The binding site on Cmr5, a protein associated with type III-B CRISPR systems, posed a problem of mixed chemistry. Its helices displayed nonpolar side chains among lysines, arginines and amides, so a binder had to cover greasy surface without stranding the polar groups beside it. All the structures and binding effects described here were computed, and none was measured.

The target, from Pseudomonadota, had this sequence: MATLEQQRAQDAWNKCAHYTKEHVNLAKGLPALIMNSGLMQVLAFCHEKGGANEKVAEDLRTWLSQRFNSVLKDPGFESMMESLMKTQSADYQAITAEAFAWLRWMRQMAAARVN

The starting design was a 66-residue helical minibinder: DEVERVLRIFADVSDEEAEAVLERLYRAKNGLPVELPGGESVYVDTLEDLAEYAARIAAEVRRERQ

A model of the two together, with the target as the first chain:
């Protein structure tokens, strides 16, 4: 059975196969925005911008839905936002921490693969 | 806008530099001050603060690597 760290790394590796430098640059900056503005605002920003922003955000939502399937059943933008609005504080904090962990692995995997 | 300014700052740094900047900023998320070049400590409250301090931290990290 793969550890959570191994699962995060595997997911990032698989998904960054199709990333350009633009996607990689977003993975570098999104954690700072999440720290300052919160997960929901950042997901909404990326969805509005579309393109590379939405691709990275969609990949993150897909992972979060997988990891927290009991509270985040559907990775679609509208469904994810509705779920996050209803999520208890402890779950919201755990989901946010997972987003940071996934983005950290994405930065490392993309650096090895896209550069 | 300030969001895009923050993103541009991180686009201009290496992956190792980005990790070092984020580690310092993580302290601000937890209510701890961010240590800036020259020993100054500040709190990050706004996107304007975030952009300014991220740029200063990235520049210092780059110098330390040289």
């Amino acid at each position: 059975m793969a550890t959570l760290e191994q699962q995060r790394a595997q997911d990032a590796w698989n998904k960054c196969a199709h990333y350009t430098k633009e996607h990689v640059n977003l993975a570098k900056g999104l954690p700072a925005l999440i720290m300052n503005s919160g997960l929901m605002q950042v997901l909404a920003f990326c969805h509005e911008k579309g393109g590379a922003n939405e691709k990275v955000a969609e990949d993150l939502r897909t992972w979060l839905s997988q990891r927290f399937n009991s509270v985040l059943k559907d990775p679609g933008f509208e469904s994810m936002m509705e779920s996050l609005m209803k999520t208890q504080s402890a779950d919201y904090q755990a989901i946010t921490a997972e987003a940071f962990a996934w983005l950290r692995w994405m930065r490392q995997m993309a650096a090895a693969r896209v550069n | 806008d300030e969001v895009e300014r923050v993103l541009r700052i991180f686009a201009d740094v290496s992956d190792e530099e980005a990790e070092a900047v984020l580690e310092r900023l993580y302290r601000a998320k937890n209510g701890l001050p961010v240590e800036l070049p020259g020993g100054e400590s500040v709190y990050v409250d706004t996107l304007e603060d975030l952009a300014e301090y991220a740029a200063r931290i990235a520049a210092e990290v780059r110098r330390e690597r040289q």

In the starting model, the binder's first helix lay along the target from N25 to L33 and reached F45 and K49. Its second helix faced target P31, M35, R104 and R107, while its third supplied L50 against target A32 and N36. Each candidate was made from the best design so far and compared with it.

## Candidate 1: position 3

Changing V to I at position 3, in the first helix, was neither favored nor disfavored by the calculation. Isoleucine rested on target L33 and F45 just as valine had. Small gains elsewhere, including a salt bridge from binder D15 to target K28, brought no net advantage, and valine stayed.

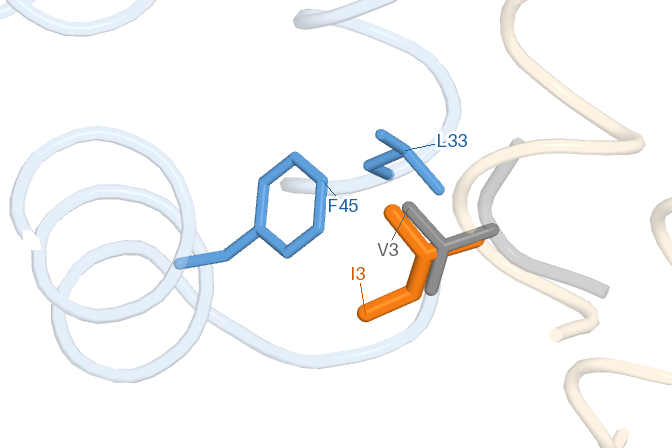
V to I at binder position 3 beside target L33 and F45, with the old side chain in gray, the new one in orange and target residues in blue. In every panel, a dashed line is a polar contact in that particular model; the text follows the consensus of the predictions, so the two can differ.

## Candidate 2: position 7

The calculation disfavored L to M at position 7. Leucine had reached from the first helix to target L26, G29, L33 and F45, and methionine kept all but F45. The more flexible chain probably fitted less snugly while offering no new hydrogen bond in return. Leucine was retained.

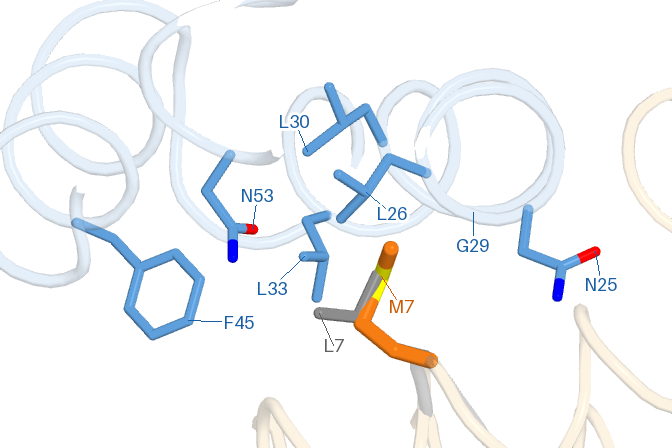
L to M at binder position 7, among target residues including L26, G29, L33 and F45.

## Candidate 3: positions 10, 25 and 50

Together, F to L at position 10, L to Q at position 25 and L to M at position 50 were strongly disfavored. No reliable binding arrangement emerged. Binder F10 had covered target K28, G29 and A32, binder L25 had grazed target A32 and M35, and binder L50 had leaned on target A32 and N36. Every change disturbed the surroundings of that small alanine, but none could be blamed individually.

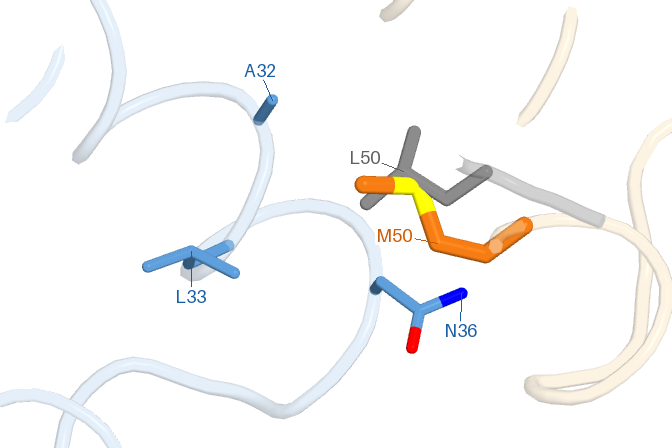
L to M at binder position 50, laid onto the earlier design's pose, with target A32, L33 and N36.

## Candidate 4: positions 4, 10 and 47

Combining E to F at position 4, F to L at position 10 and L to F at position 47 was heavily disfavored by the calculation. The binder's placement became uncertain. It had given up the charge that paired with target K49 and the ring at position 10, and added bulk where it had only brushed target L33, N36 and S37. Sharing leucine at position 10 with the previous candidate made that change a suspect, without isolating it.

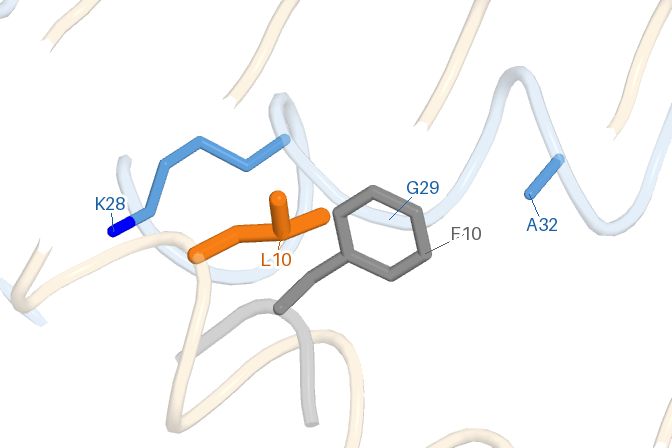
F to L at binder position 10, laid onto the earlier design's pose, with target K28, G29 and A32.

## Candidate 5: position 10

On its own, F to H at position 10 was strongly disfavored. The model gave no dependable complex. Glycine and alanine leave a helix surface open to a broad side chain, and phenylalanine had lain over target G29 and A32 while its backbone hydrogen-bonded to target K28. Histidine's ring was presumably too small and polar for that spot.

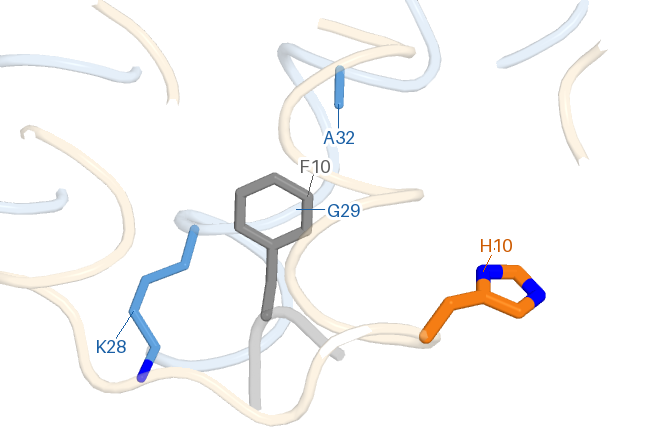
F to H at binder position 10, laid onto the earlier design's pose, with target K28, G29 and A32.

## Candidate 6: position 10

The calculation weighed heavily against F to E at position 10. Although target K28 offered a possible charge partner, no convincing docking resulted. A carboxylate is costly to remove from water, and target G29 and A32 had no polar side chains to compensate. The variants at this position all suggested a need for a large nonpolar group, and the starting design remained the best design so far.

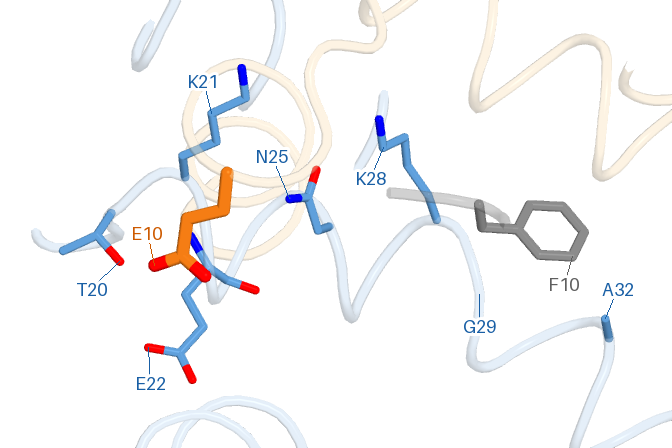
F to E at binder position 10, with target residues including N25, K28, G29 and A32.

## Candidate 7: position 26

Y to W at position 26, in the second helix, was favored by the calculation. Both rings lay against target M35, but the broader indole plausibly covered the methionine better. Nearby, binder L22 also reached target M35, and binder K29 gained a hydrogen bond to target N36. Tryptophan was carried forward.

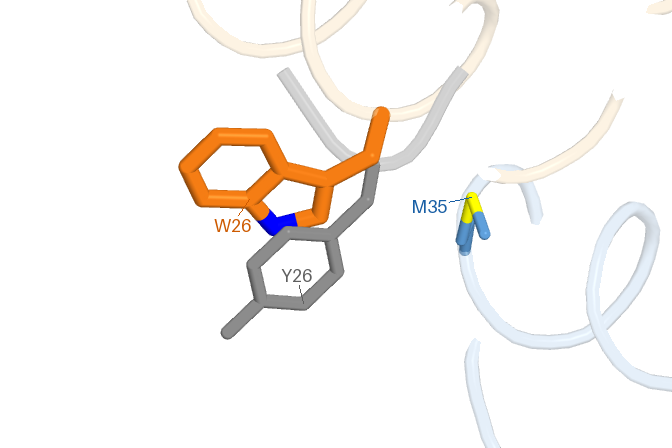
Y to W at binder position 26, next to target M35.

## Candidate 8: position 32

Changing L to E at position 32 was sharply disfavored. Neither residue in this binder loop made lasting contact with the target, yet binder D15 left target A111 and binder K29 lost its hydrogen bond to target N36. The effect seemed indirect, perhaps because leucine had helped hold the binder's own fold together. The change was dropped.

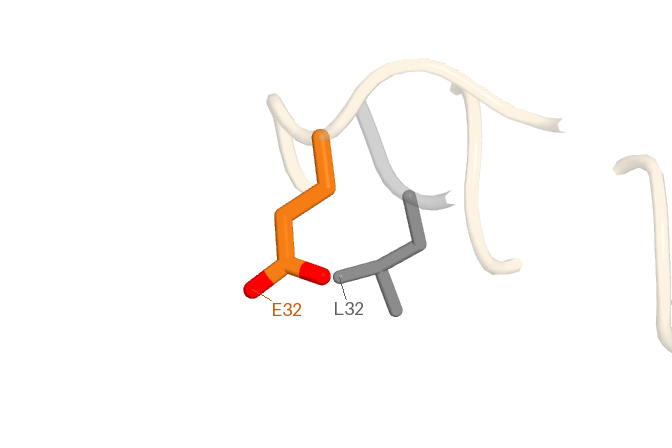
L to E at binder position 32, with no target residue near enough to be drawn.

## Candidate 9: position 29

The calculation was essentially indifferent to K to R at position 29. Lysine, in the second helix, had touched target M35 and hydrogen-bonded to target N36. Arginine kept the bond to N36 and exchanged the packing on M35 for a hydrogen bond to its backbone. These long, basic side chains appeared to serve about equally well, and lysine stayed.

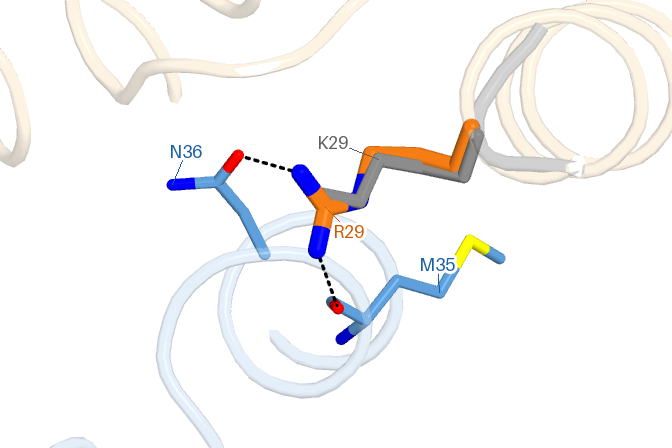
K to R at binder position 29, with target M35 and N36.

## Candidate 10: positions 6, 29 and 45

V to I at position 6, K to E at position 29 and D to E at position 45 were together neither favored nor disfavored. Binder I6 still met target L33, and position 45 still only skimmed target N36. Binder E29 lost the hydrogen bond to N36 and lay against target M35 and F100, while the backbone of binder T46 picked up a bond to N36. A positive charge at position 29 thus seemed dispensable, at least in this combination. None of the changes was kept.

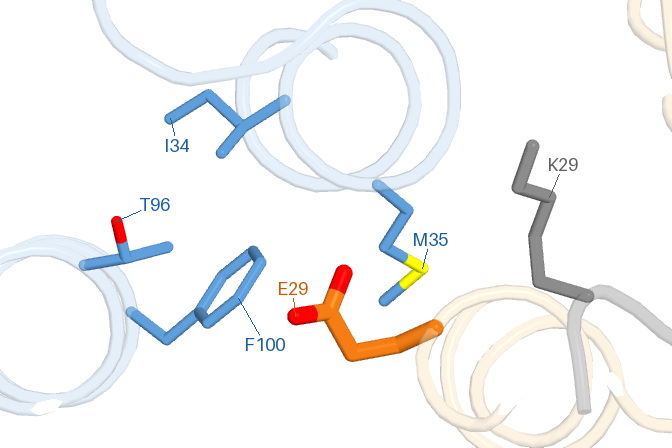
K to E at binder position 29, with the old binder laid onto the new pose, near target I34, M35, T96 and F100.

## Candidate 11: position 65

The calculation favored R to L at position 65, near the end of the third helix. Neither side chain engaged the target persistently, although binder W26 now reached target F100. The contacts did not explain how so remote a change helped. This candidate became the best design so far.

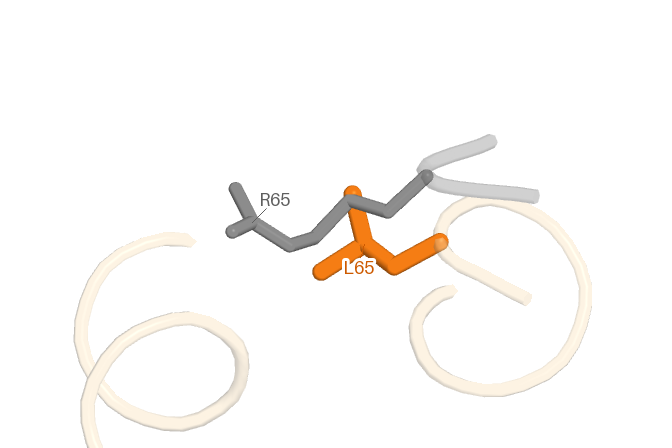
R to L at binder position 65, with no target residue within drawing distance.

## Candidate 12: positions 15, 18 and 47

D to Y at position 15, A to Y at position 18 and L to N at position 47 were strongly disfavored as a set. Binder D15 had grazed target K28 and A111, and binder A18 had rested on K28. The tyrosines found more to touch: Y15 met target R107 and A111, and Y18 met R107 and K28, hydrogen-bonding to the latter's backbone.

However, position 47 lost its light contact, and binder L7, W26 and L50 parted from target F45, F100 and A32, respectively. The new rings may have shifted the binder off its nonpolar supports, though the asparagine could also have contributed. The set was discarded.

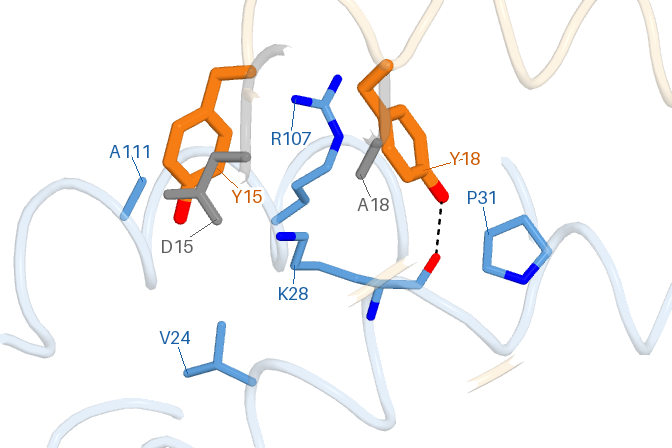
D to Y at binder position 15 and A to Y at position 18, with target V24, K28, P31, R107 and A111.

## Candidate 13: position 11

A to P at position 11 was heavily disfavored by the calculation. No trustworthy complex was found. Alanine had sat against target N25 at the end of the first helix. Proline lacks an amide hydrogen and restricts the backbone, so it probably distorted the stretch where binder F10 and V13 offered backbone hydrogen bonds to target K28. Alanine stayed.

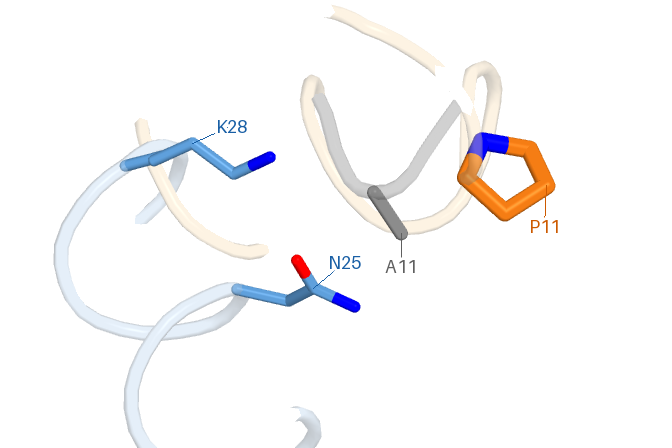
A to P at binder position 11, laid onto the earlier design's pose, with target N25 and K28.

## Candidate 14: position 6

The calculation strongly disfavored V to R at position 6. The binder no longer had a well-defined seat on the target. Valine had packed against target L33, as had isoleucine in candidate 10, so a long, charged side chain likely suited this nonpolar contact poorly. Valine was retained.

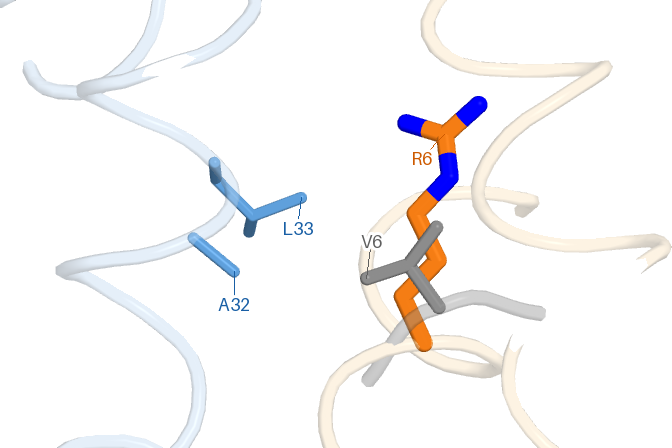
V to R at binder position 6, with target A32 and L33.

## Candidate 15: position 22

L to F at position 22 was favored. Leucine had extended from the second helix to target P31 and A32, and phenylalanine held these while also reaching target M35 and F100. The ring apparently filled more of this nonpolar patch, beside binder W26. Backbone hydrogen bonds also appeared from binder A11 to target K28 and from binder D15 to target R107. The change was carried forward.

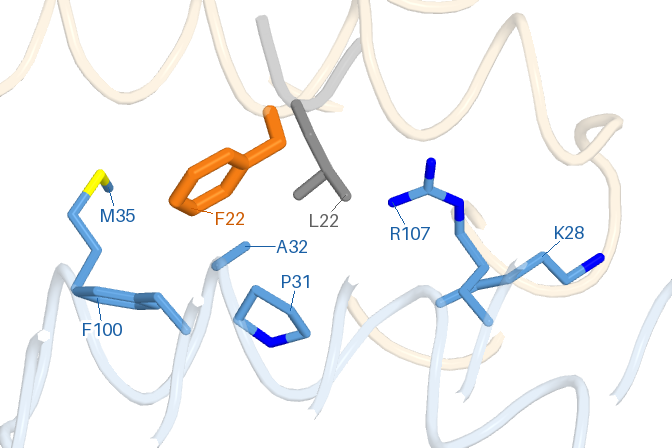
L to F at binder position 22, with target K28, P31, A32, M35, F100 and R107.

## Candidate 16: position 50

With L to E at position 50, the design was strongly disfavored by the calculation. Its position on the target could not be established. Leucine had been the third helix's main contact, against target A32, L33 and N36, and glutamate presumably put a charge into largely nonpolar surroundings. Leucine stayed.

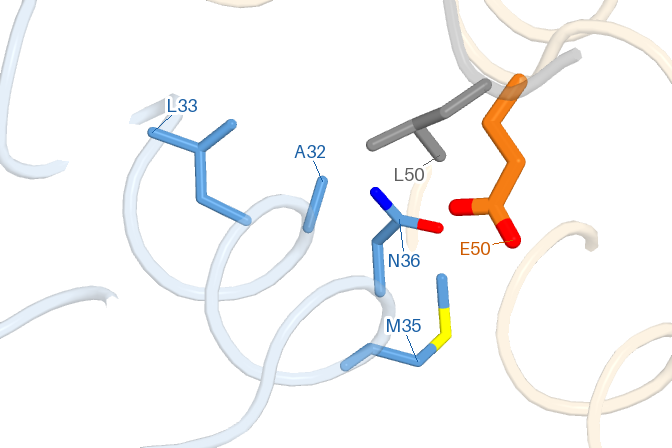
L to E at binder position 50, with target A32, L33, M35 and N36.

## Candidate 17: positions 7, 13 and 57

The calculation favored the combination of L to Q at position 7, V to L at position 13 and I to L at position 57. Glutamine gave up leucine's packing on target G29, L33 and F45, but stayed against target L26 and hydrogen-bonded to its backbone and to target N53. Binder L13 preserved the loop's backbone bond to target K28, and position 57 remained away from the interface. Binder F10 lost its hydrogen bond to K28, and binder A18 its packing there.

Glutamine's amide may have repaid the lost packing in a way methionine could not, but its effect was never separated from the other changes. All were kept.

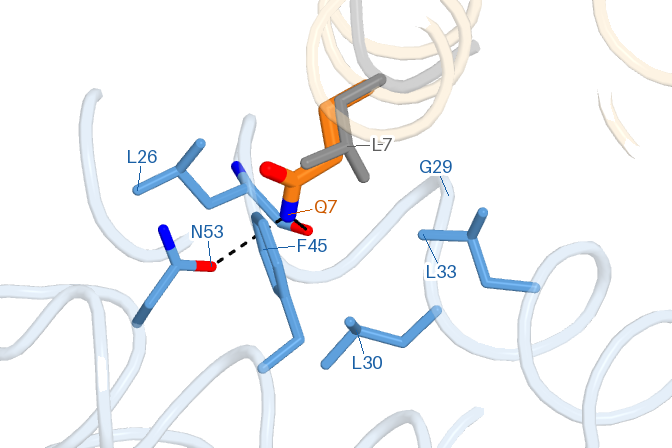
L to Q at binder position 7, among target L26, G29, L30, L33, F45 and N53.

## The resulting design

Candidate 17 was the best overall, strongly favored over the start and with a confidently predicted interface. It differed from the start in carrying Q7, L13, F22, W26, L57 and L65.

Its sequence was: DEVERVQRIFADLSDEEAEAVFERLWRAKNGLPVELPGGESVYVDTLEDLAEYAARLAAEVRRELQ

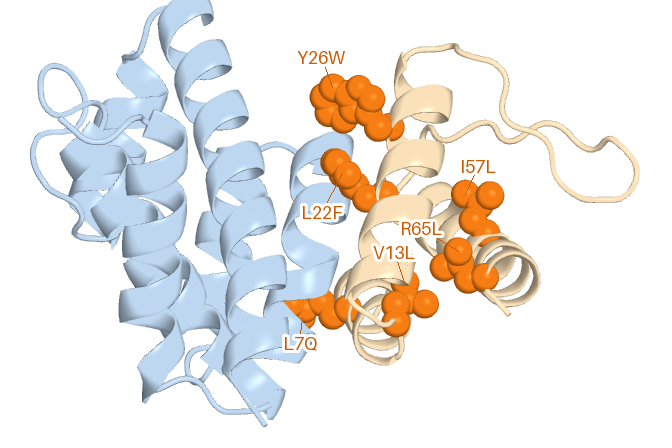
The whole final complex, with the target in pale blue, the binder in pale orange and the side chains that differ from the start as orange spheres.

The predictions favored a nonpolar center built from binder F10 over target G29 and A32, valine or isoleucine at binder positions 3 and 6 against target L33, and binder L50 beside target A32 and L33. They also preferred larger aromatic side chains at binder positions 22 and 26, covering target P31, M35 and F100.

Around that center, the favored design paired binder E4 with target K49, binder D15 with target R107, and binder E19 with target R104 and R107, though these salt bridges were never tested alone. Binder Q7 met target L26 and N53, the backbone at binder positions 11 and 13 held target K28, and binder position 29 tolerated varied long, polar side chains.

The calculations argued against charged or polar replacements at binder positions 6, 10 and 50, methionine at 7, proline at 11 and glutamate at 32, even though that loop position lay off the interface. They also cautioned that extra contacts, such as those from tyrosines at 15 and 18, did not ensure better predicted binding when nonpolar packing was lost elsewhere.